The target was a bacterial DUF4911 domain-containing protein: MKFLTTFKISKGFDGWLQLIDDLQPYMDKYGYKMLFASTNDDETVVYDLGEANDPDMAMKMLSEPDVINMRKEAGVDLESQEVLSTISKHKIW

The starting binder was a nanobody (VHH) of 124 residues: DVQLVESGGGLVQPGGSLRLSCAASGFTFRIKEMGWFRQAPGKEREFIGAIMWKINLAYYAVSEKGRFTISRDNSKNTLYLQMNSLRPEDTAVYYCAASRRMTMSPSPEIFHYWGQGTLVTVSS

Predicted complex (target, then binder):
């Protein structure tokens, strides 16, 4: 299942991309995959497309104390998170 | 504004089942997500699960998803929690909560509306 998600960041997009690399073991463990990510002009908001094999496992990953701390330290505003839509199809040209 | 009222709590034996209800009223068009939390004495509120209302998609953060099931009746603006195979450690006040956003987040701070709670006691 694919989710289009947005949230605020305070340490820029490159810092967030490093977070995603660092989170790879957790994403593998919980069956989550980042398909696409983008940011606005001043790099204060991320829009990403993620795929979860199981939404329950994705929630469990987000609830891990280490994941929570890593996201906060990378500048993610956890309270700003919003699922804009579930996604059935996507294409990149 | 939005009001949430939980019902269905009570005393149940270990291994038993109970169905909780949460009726939403007022400006219910604002609700994008509804969920269940619980709080045992002396503990923090614990996220159980939520449902993205429009798409009828439930997800669960704690407990076996085979034991607890979240569902909704859109025509009645009512959220349900079916609890099976109950254990004494499930004893808590159960809260219904609603958000103006689909969040996929276990944090109570992002839920905008709360019910008063209903007590579930699991004891012999």
């Amino acid at each position: 299942m694919k989710f289009l998600t947005t949230f605020k960041i305070s340490k820029g997009f490159d810092g967030w991309l490093q977070l995603i690399d660092d989170l790879q073991p957790y994403m593998d463990k919980y069956g989550y995959k980042m398909l696409f990510a983008s940011t606005n002009d001043d790099e204060t908001v991320v829009y990403d497309l993620g795929e979860a094999n199981d939404p329950d496992m994705a929630m469990k990953m987000l609830s891990e104390p280490d994941v929570i701390n890593m996201r906060k330290e990378a500048g993610v505003d956890l309270e700003s998170q919003e699922v804009l839509s579930t996604i059935s199809k996507h294409k990149i040209w | 504004d939005v009001q949430l009222v939980e019902s269905g709590g009570g005393l149940v034996q270990p291994g038993g089942s109970l169905r909780l209800s949460c009726a939403a009223s007022g400006f219910t068009f604002r609700i994008k997500e509804m969920g269940w939390f619980r709080q045992a004495p002396g503990k923090e509120r614990e996220f159980i699960g939520a449902i993205m209302w429009k798409i009828n998609l439930a997800y669960y953060a704690v407990s076996e998803k085979g034991r607890f099931t979240i569902s909704r009746d859109n025509s009645k603006n009512t959220l349900y929690l079916q609890m099976n195979s109950l254990r004494p450690e499930d004893t808590a006040v159960y809260y219904c909560a609603a958000s103006r956003r689909m969040t996929m987040s276990p944090s109570p701070e992002i839920f905008h509306y709360w019910g008063q709670g209903t007590l579930v006691t699991v004891s012999s």

The site combined helical target residues, including Pro55, Asp56, Met59, Leu62, Leu78 and Glu79, with the loop residue Gln81 and strand residues such as Met1, Phe3, Glu82 and Val83. Numbering is sequential along each chain and follows no antibody scheme.

All structures and outcomes here were computed, not measured. Each candidate was made from, and compared with, the baseline: the best design up to that point. The starting nanobody could not be placed reliably on the target.

## Candidate 1: T103S and S105E

The CDR3 swaps T103S and S105E left predicted affinity about level. One removed a methyl group and the other added a negative charge, but neither design had a trustworthy pose in which to examine them. They were not kept.

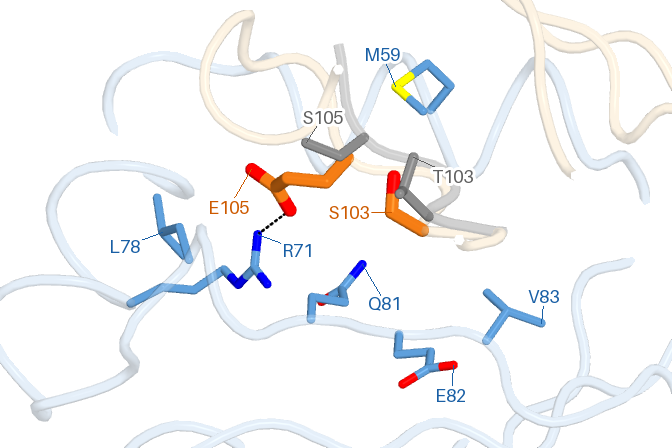
T103S and S105E with target Met59, Gln81 and Val83; old side chains are gray, new ones orange and target residues blue. Here and below, any dashes link polar atoms that lie close in one sampled model; only those that persist from model to model count as bonds in the text.

## Candidate 2: L57F and M102F

With L57F in CDR2 and M102F in CDR3, the predicted strength of binding shrank. Both put aromatic rings in place of more flexible hydrophobic side chains. The pose remained uncertain, so contacts could not explain the loss.

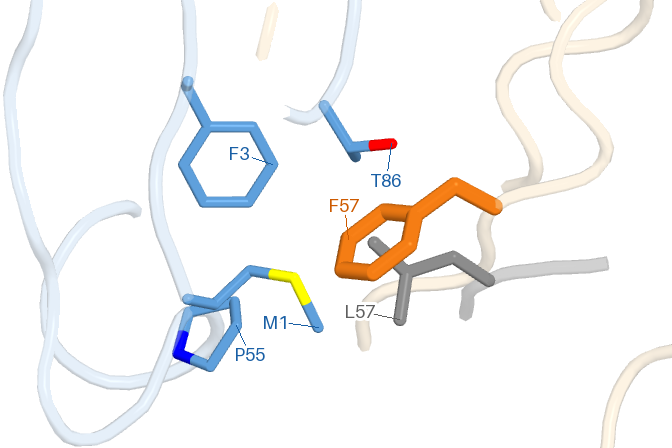
L57F with target Met1, Phe3, Pro55 and Thr86.

## Candidate 3: I110V

Modelling suggested that I110V in CDR3 greatly enhanced recognition of the target. The binder now took a well-defined pose, with Val110 against target Glu79. Valine keeps isoleucine's branched shape but is a carbon shorter, which may have let the loop settle against this helix. The swap entered the baseline.

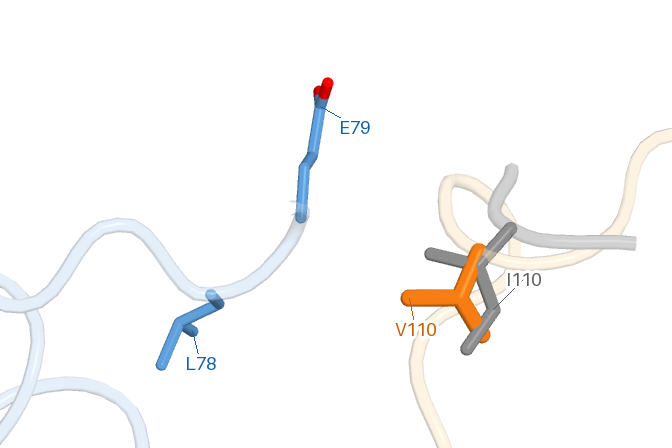
I110V with target Leu78 and Glu79.

## Candidate 4: R101Q and P106F

Carrying R101Q and P106F in CDR3, the nanobody was predicted to bind more weakly than the baseline. Arg101 had hydrogen-bonded to the backbone of target Glu79 and rested on Glu82; Gln101 bonded to and touched Glu79 alone. Pro106 had nestled against target Met59, Leu62 and Ser63, whereas Phe106 met Lys60.

The pose shifted, creating a salt bridge from binder Lys32 to target Glu82 but breaking the backbone hydrogen bond between binder Met102 and target Val83. Either swap could have caused this.

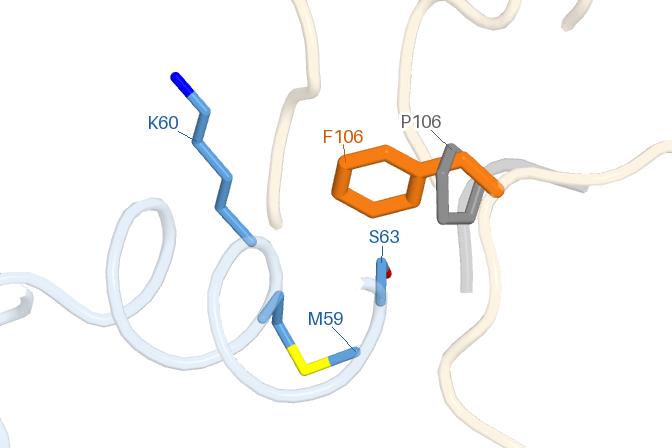
P106F with target Met59, Lys60 and Ser63, the old binder overlaid on the new pose.

## Candidate 5: T103P and E109S

T103P and E109S in CDR3 brought a loss of predicted affinity. Pro103 kept threonine's backbone hydrogen bond to target Gln81, and Ser109 hydrogen-bonded to target Glu79, which Glu109 had simply touched. Contacts changed elsewhere: some formed, but binder Phe47, Met52 and Tyr60 parted from target Met59, Val83 and Asp56, respectively. Those losses may have outweighed the gains.

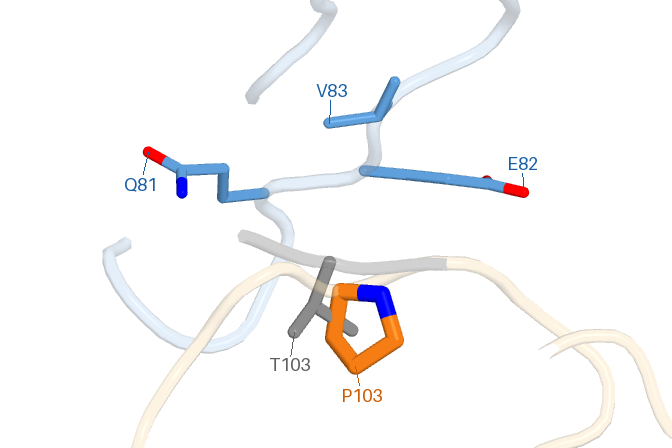
T103P with target Gln81, Glu82 and Val83.

## Candidate 6: V110M

For the V110M variant, computed binding strength fell. Met110 still reached target Glu79, but binder Met52 lost target Val83, and binder Met104 lost both target Met59 and its backbone bond to Gln81. The longer side chain apparently disturbed the fit well beyond its own position.

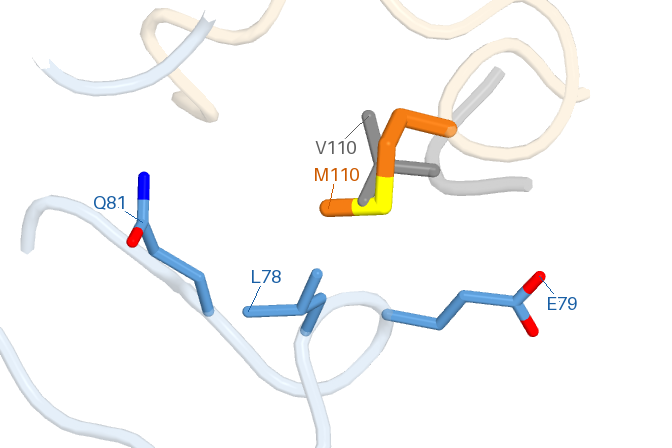
V110M with target Leu78, Glu79 and Gln81.

## Candidate 7: Y59W and M102F

The model suggested that Y59W in CDR2, together with M102F, severely hindered recognition. Tyr59 had lain against target Pro55 and Met59, while Met102 had both packed against target Val83 and paired with its backbone. No reliable pose survived. Added bulk was a plausible cause, though neither swap was tested alone.

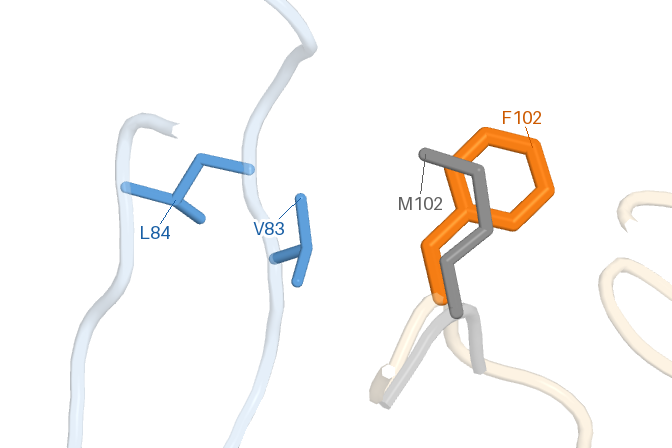
M102F with target Val83 and Leu84.

## Candidate 8: R101K and S105L

With R101K and S105L, the nanobody was expected to be a weaker binder than the baseline. Lys101 reproduced arginine's contacts with target Glu79 and Glu82. Ser105 had only grazed target Met59 and Gln81, whereas Leu105 pressed against Gln81. Binder Met104 lost its backbone bond to that glutamine, perhaps through crowding, and binder Tyr60 left target Asp56.

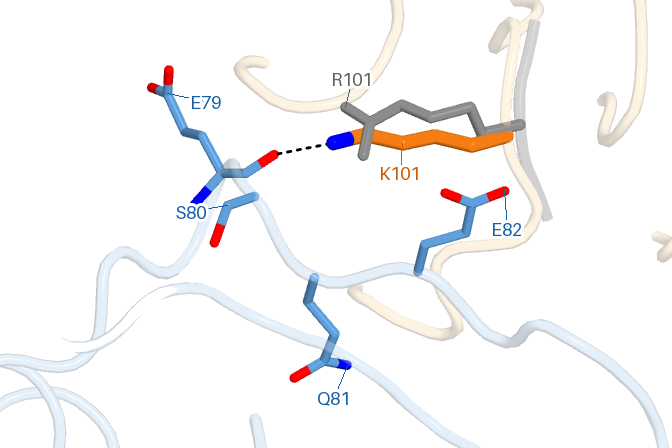
R101K with target Glu79, Ser80, Gln81 and Glu82.

## Candidate 9: L57Y

L57Y gave a large loss of predicted affinity. Leu57 had sat against target Met1 and Phe3, a hydrophobic patch on a strand, and with tyrosine the binder could no longer be placed reliably. The patch may have had little room for a rigid ring.

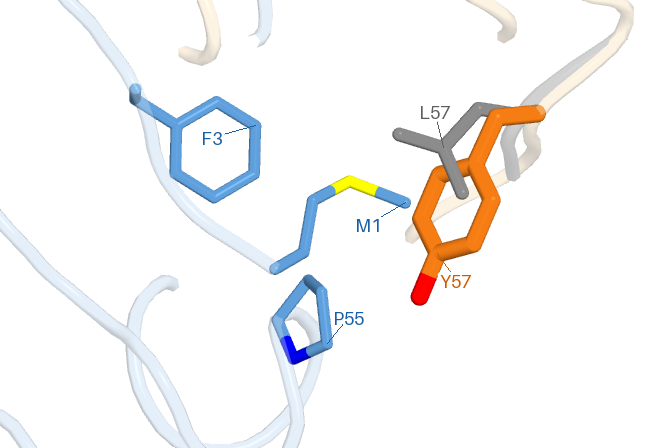
L57Y with target Met1, Phe3 and Pro55.

## Candidate 10: T103F

For the T103F variant, modelled binding strength dropped sharply. Thr103 had bonded to target Gln81 through its backbone, and with phenylalanine the whole pose became uncertain. Since compact proline had preserved that bond, the likely difficulty was the size of the new side chain.

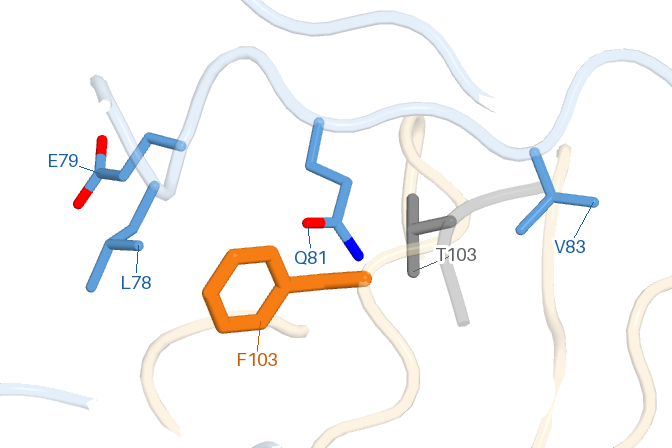
T103F with target Leu78, Glu79, Gln81 and Val83.

## Candidate 11: R101Y

The prediction was that R101Y strongly hindered recognition. Arginine had offered a flexible, positively charged side chain to target Glu79 and Glu82, while tyrosine left no dependable pose. A stiff, neutral ring was probably a poor match for this acidic stretch.

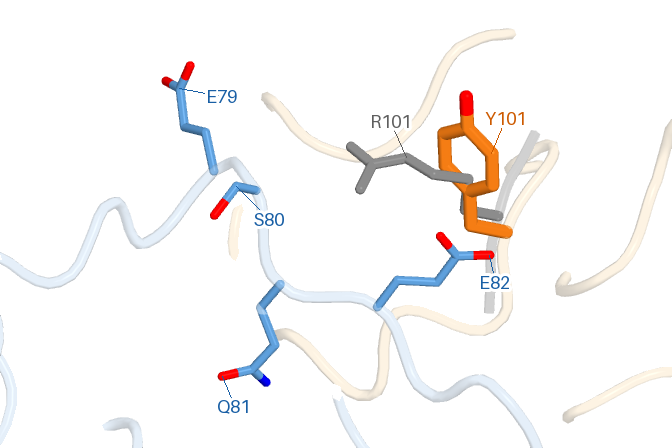
R101Y with target Glu79, Ser80, Gln81 and Glu82.

## Candidate 12: R101Y and M104L

Carrying R101Y and M104L in CDR3, the binder was predicted to be far weaker than the baseline. Met104 had rested on target Phe3, Pro55 and Met59, but the pose was again unresolved. Because R101Y alone had done as much, this said little about leucine.

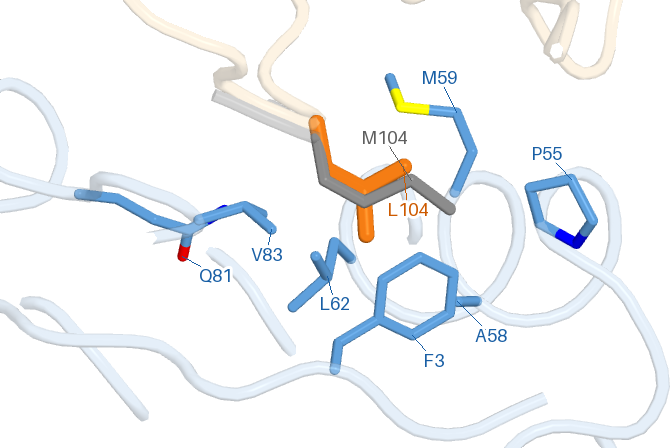
M104L with target Phe3, Pro55, Met59 and Gln81.

## Candidate 13: M52F and P106V

M52F in CDR2 and P106V in CDR3 lowered predicted affinity. Phe52 kept methionine's contact with target Val83. Val106 held target Met59 but lacked proline's contacts with Leu62 and Ser63, and binder Tyr60 left target Asp56. Poorer coverage of the helix could explain the loss, though the swaps' effects were not separable.

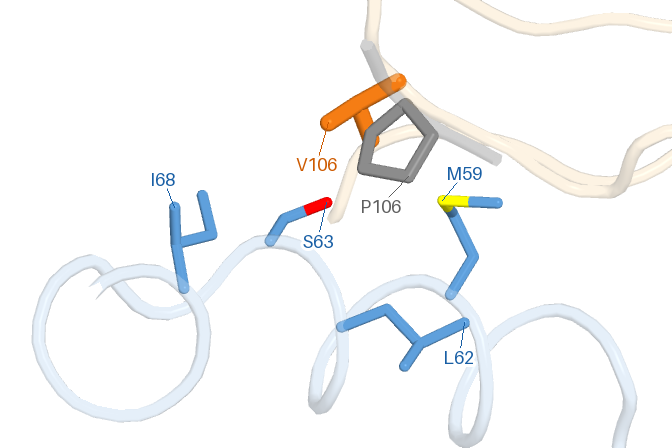
P106V with target Met59, Leu62 and Ser63.

## Candidate 14: M102Y and E109K

With M102Y and E109K, the computed strength of binding declined. Tyr102 retained the backbone pairing and packing with target Val83, and Lys109 stayed against target Glu79 while adding a salt bridge to it. The contacts did not explain the result, a reminder that a new charge pair need not mean a better design.

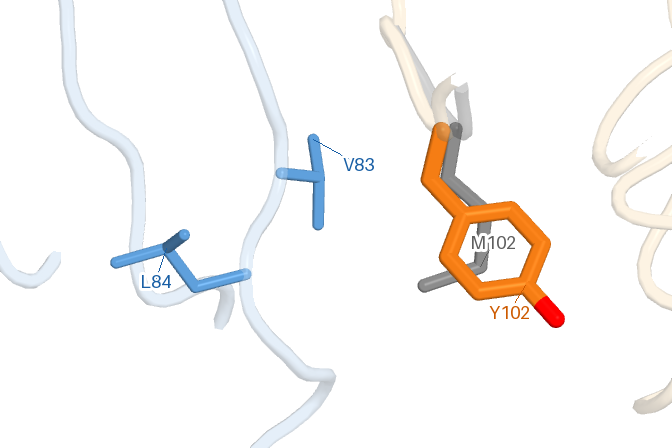
M102Y with target Val83 and Leu84.

## Candidate 15: R101K and M104F

Modelling suggested that R101K with M104F greatly enhanced recognition. Lys101 made the same contacts as arginine. Phe104 kept methionine's packing against target Phe3, Pro55 and Met59 and its backbone bond to Gln81, and it also reached Ala58 and Leu62.

The ring seemed to fill this hydrophobic pocket between strand and helix more completely, although a paired change could not establish which swap mattered. Both joined the baseline.

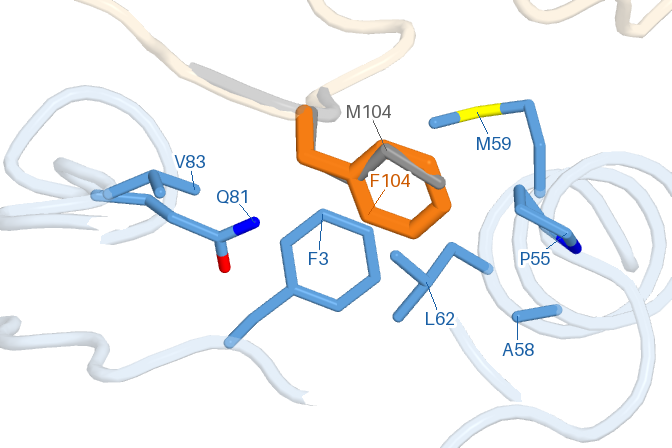
M104F with target Phe3, Pro55, Ala58, Met59 and Leu62.

## Candidate 16: L57I and Y59K

Bearing L57I and Y59K in CDR2, the nanobody was expected to bind far more weakly than the new baseline. Leu57 had touched target Met1 and Tyr59 had covered target Met59; afterwards no pose could be trusted. Altered branching, a charge beside a hydrophobic surface, or both may have spoiled the fit.

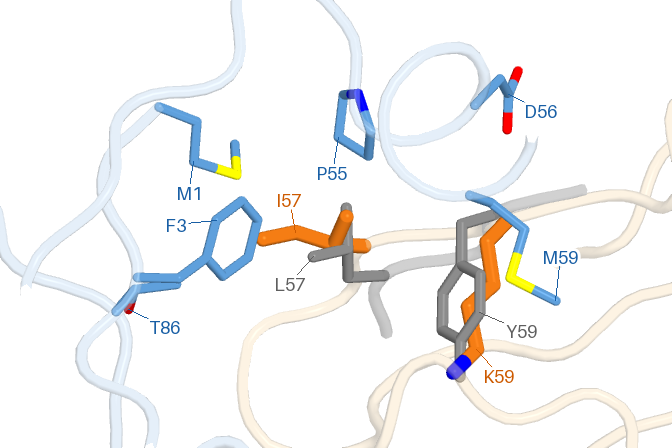
L57I and Y59K with target Met1, Phe3, Pro55 and Met59.

## Candidate 17: S107L and E109S

S107L and E109S in CDR3 produced a gain in predicted affinity. Ser107 had only brushed target Leu78, whereas Leu107 packed against it, pairing hydrophobic side chains. Ser109 remained against target Glu79 and may have relieved repulsion between the glutamates. In the binder's framework, Lys65 also gained a salt bridge to target Asp56. Both swaps were carried forward, their separate shares unknown.

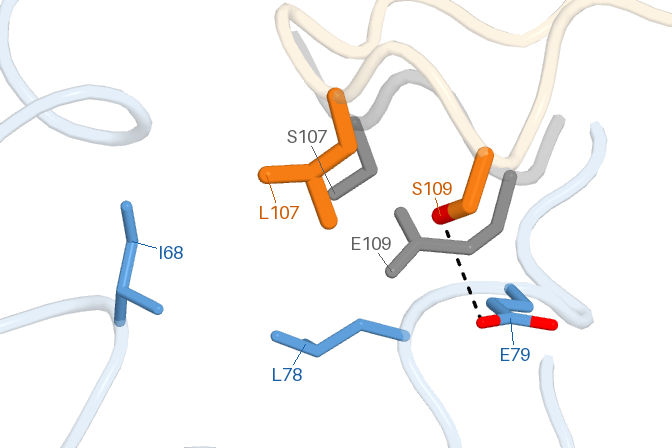
S107L and E109S with target Ile68, Leu78 and Glu79.

## Candidate 18: F104M

For the F104M reversion, predicted binding strength shrank. Methionine kept target Pro55, Met59 and the backbone bond to Gln81, but lost Phe3, Ala58 and Leu62. This single swap showed that phenylalanine itself contributed, presumably by filling the pocket. Phe104 stayed.

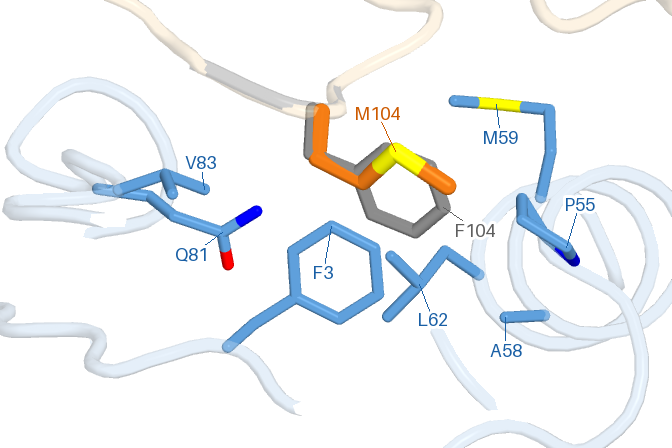
F104M with target Phe3, Pro55, Ala58, Met59 and Leu62.

## The final design and what the target favored

The best design was candidate 17, which carried R101K, M104F, S107L, E109S and I110V and was predicted to bind far better than the start, in a well-defined pose.

Its sequence was: DVQLVESGGGLVQPGGSLRLSCAASGFTFRIKEMGWFRQAPGKEREFIGAIMWKINLAYYAVSEKGRFTISRDNSKNTLYLQMNSLRPEDTAVYYCAASRKMTFSPLPSVFHYWGQGTLVTVSS

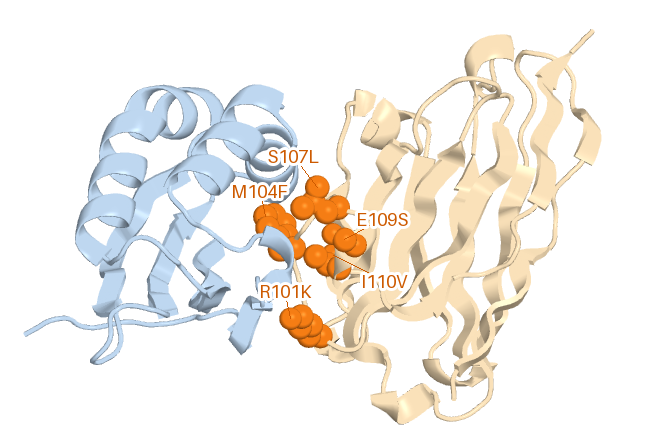
The final complex, with the target pale blue, the binder pale orange and side chains that differ from the start as orange spheres.

The predictions favored an interface led by CDR3, with an aromatic ring at binder position 104 among target Phe3, Pro55, Ala58, Met59 and Leu62, and a compact valine at 110 beside target Glu79. The binder's backbone from 102 to 104 hydrogen-bonded to target Val83 and Gln81, while Pro106 lay along the helix. A flexible, positive side chain suited position 101 near target Glu82, and hydrophobic Leu107 and small, neutral Ser109 were favored as a pair against target Leu78 and Glu79.

Around this loop, binder Phe47 and Tyr59 covered target Met59, Met52 met target Val83, and Leu57 lay on target Met1 and Phe3. Binder Tyr60 and Lys65 supplied polar contacts to target Asp56.

The predictions disfavored tyrosine at binder positions 57 and 101, phenylalanine at 103, and isoleucine or methionine at 110. Aromatic residues at 102 and replacements for Tyr59 or Pro106 also fared poorly, though these were only tried alongside other swaps. Extra bulk was favored where it met hydrophobic target surface and left the loop's backbone hydrogen bonds intact.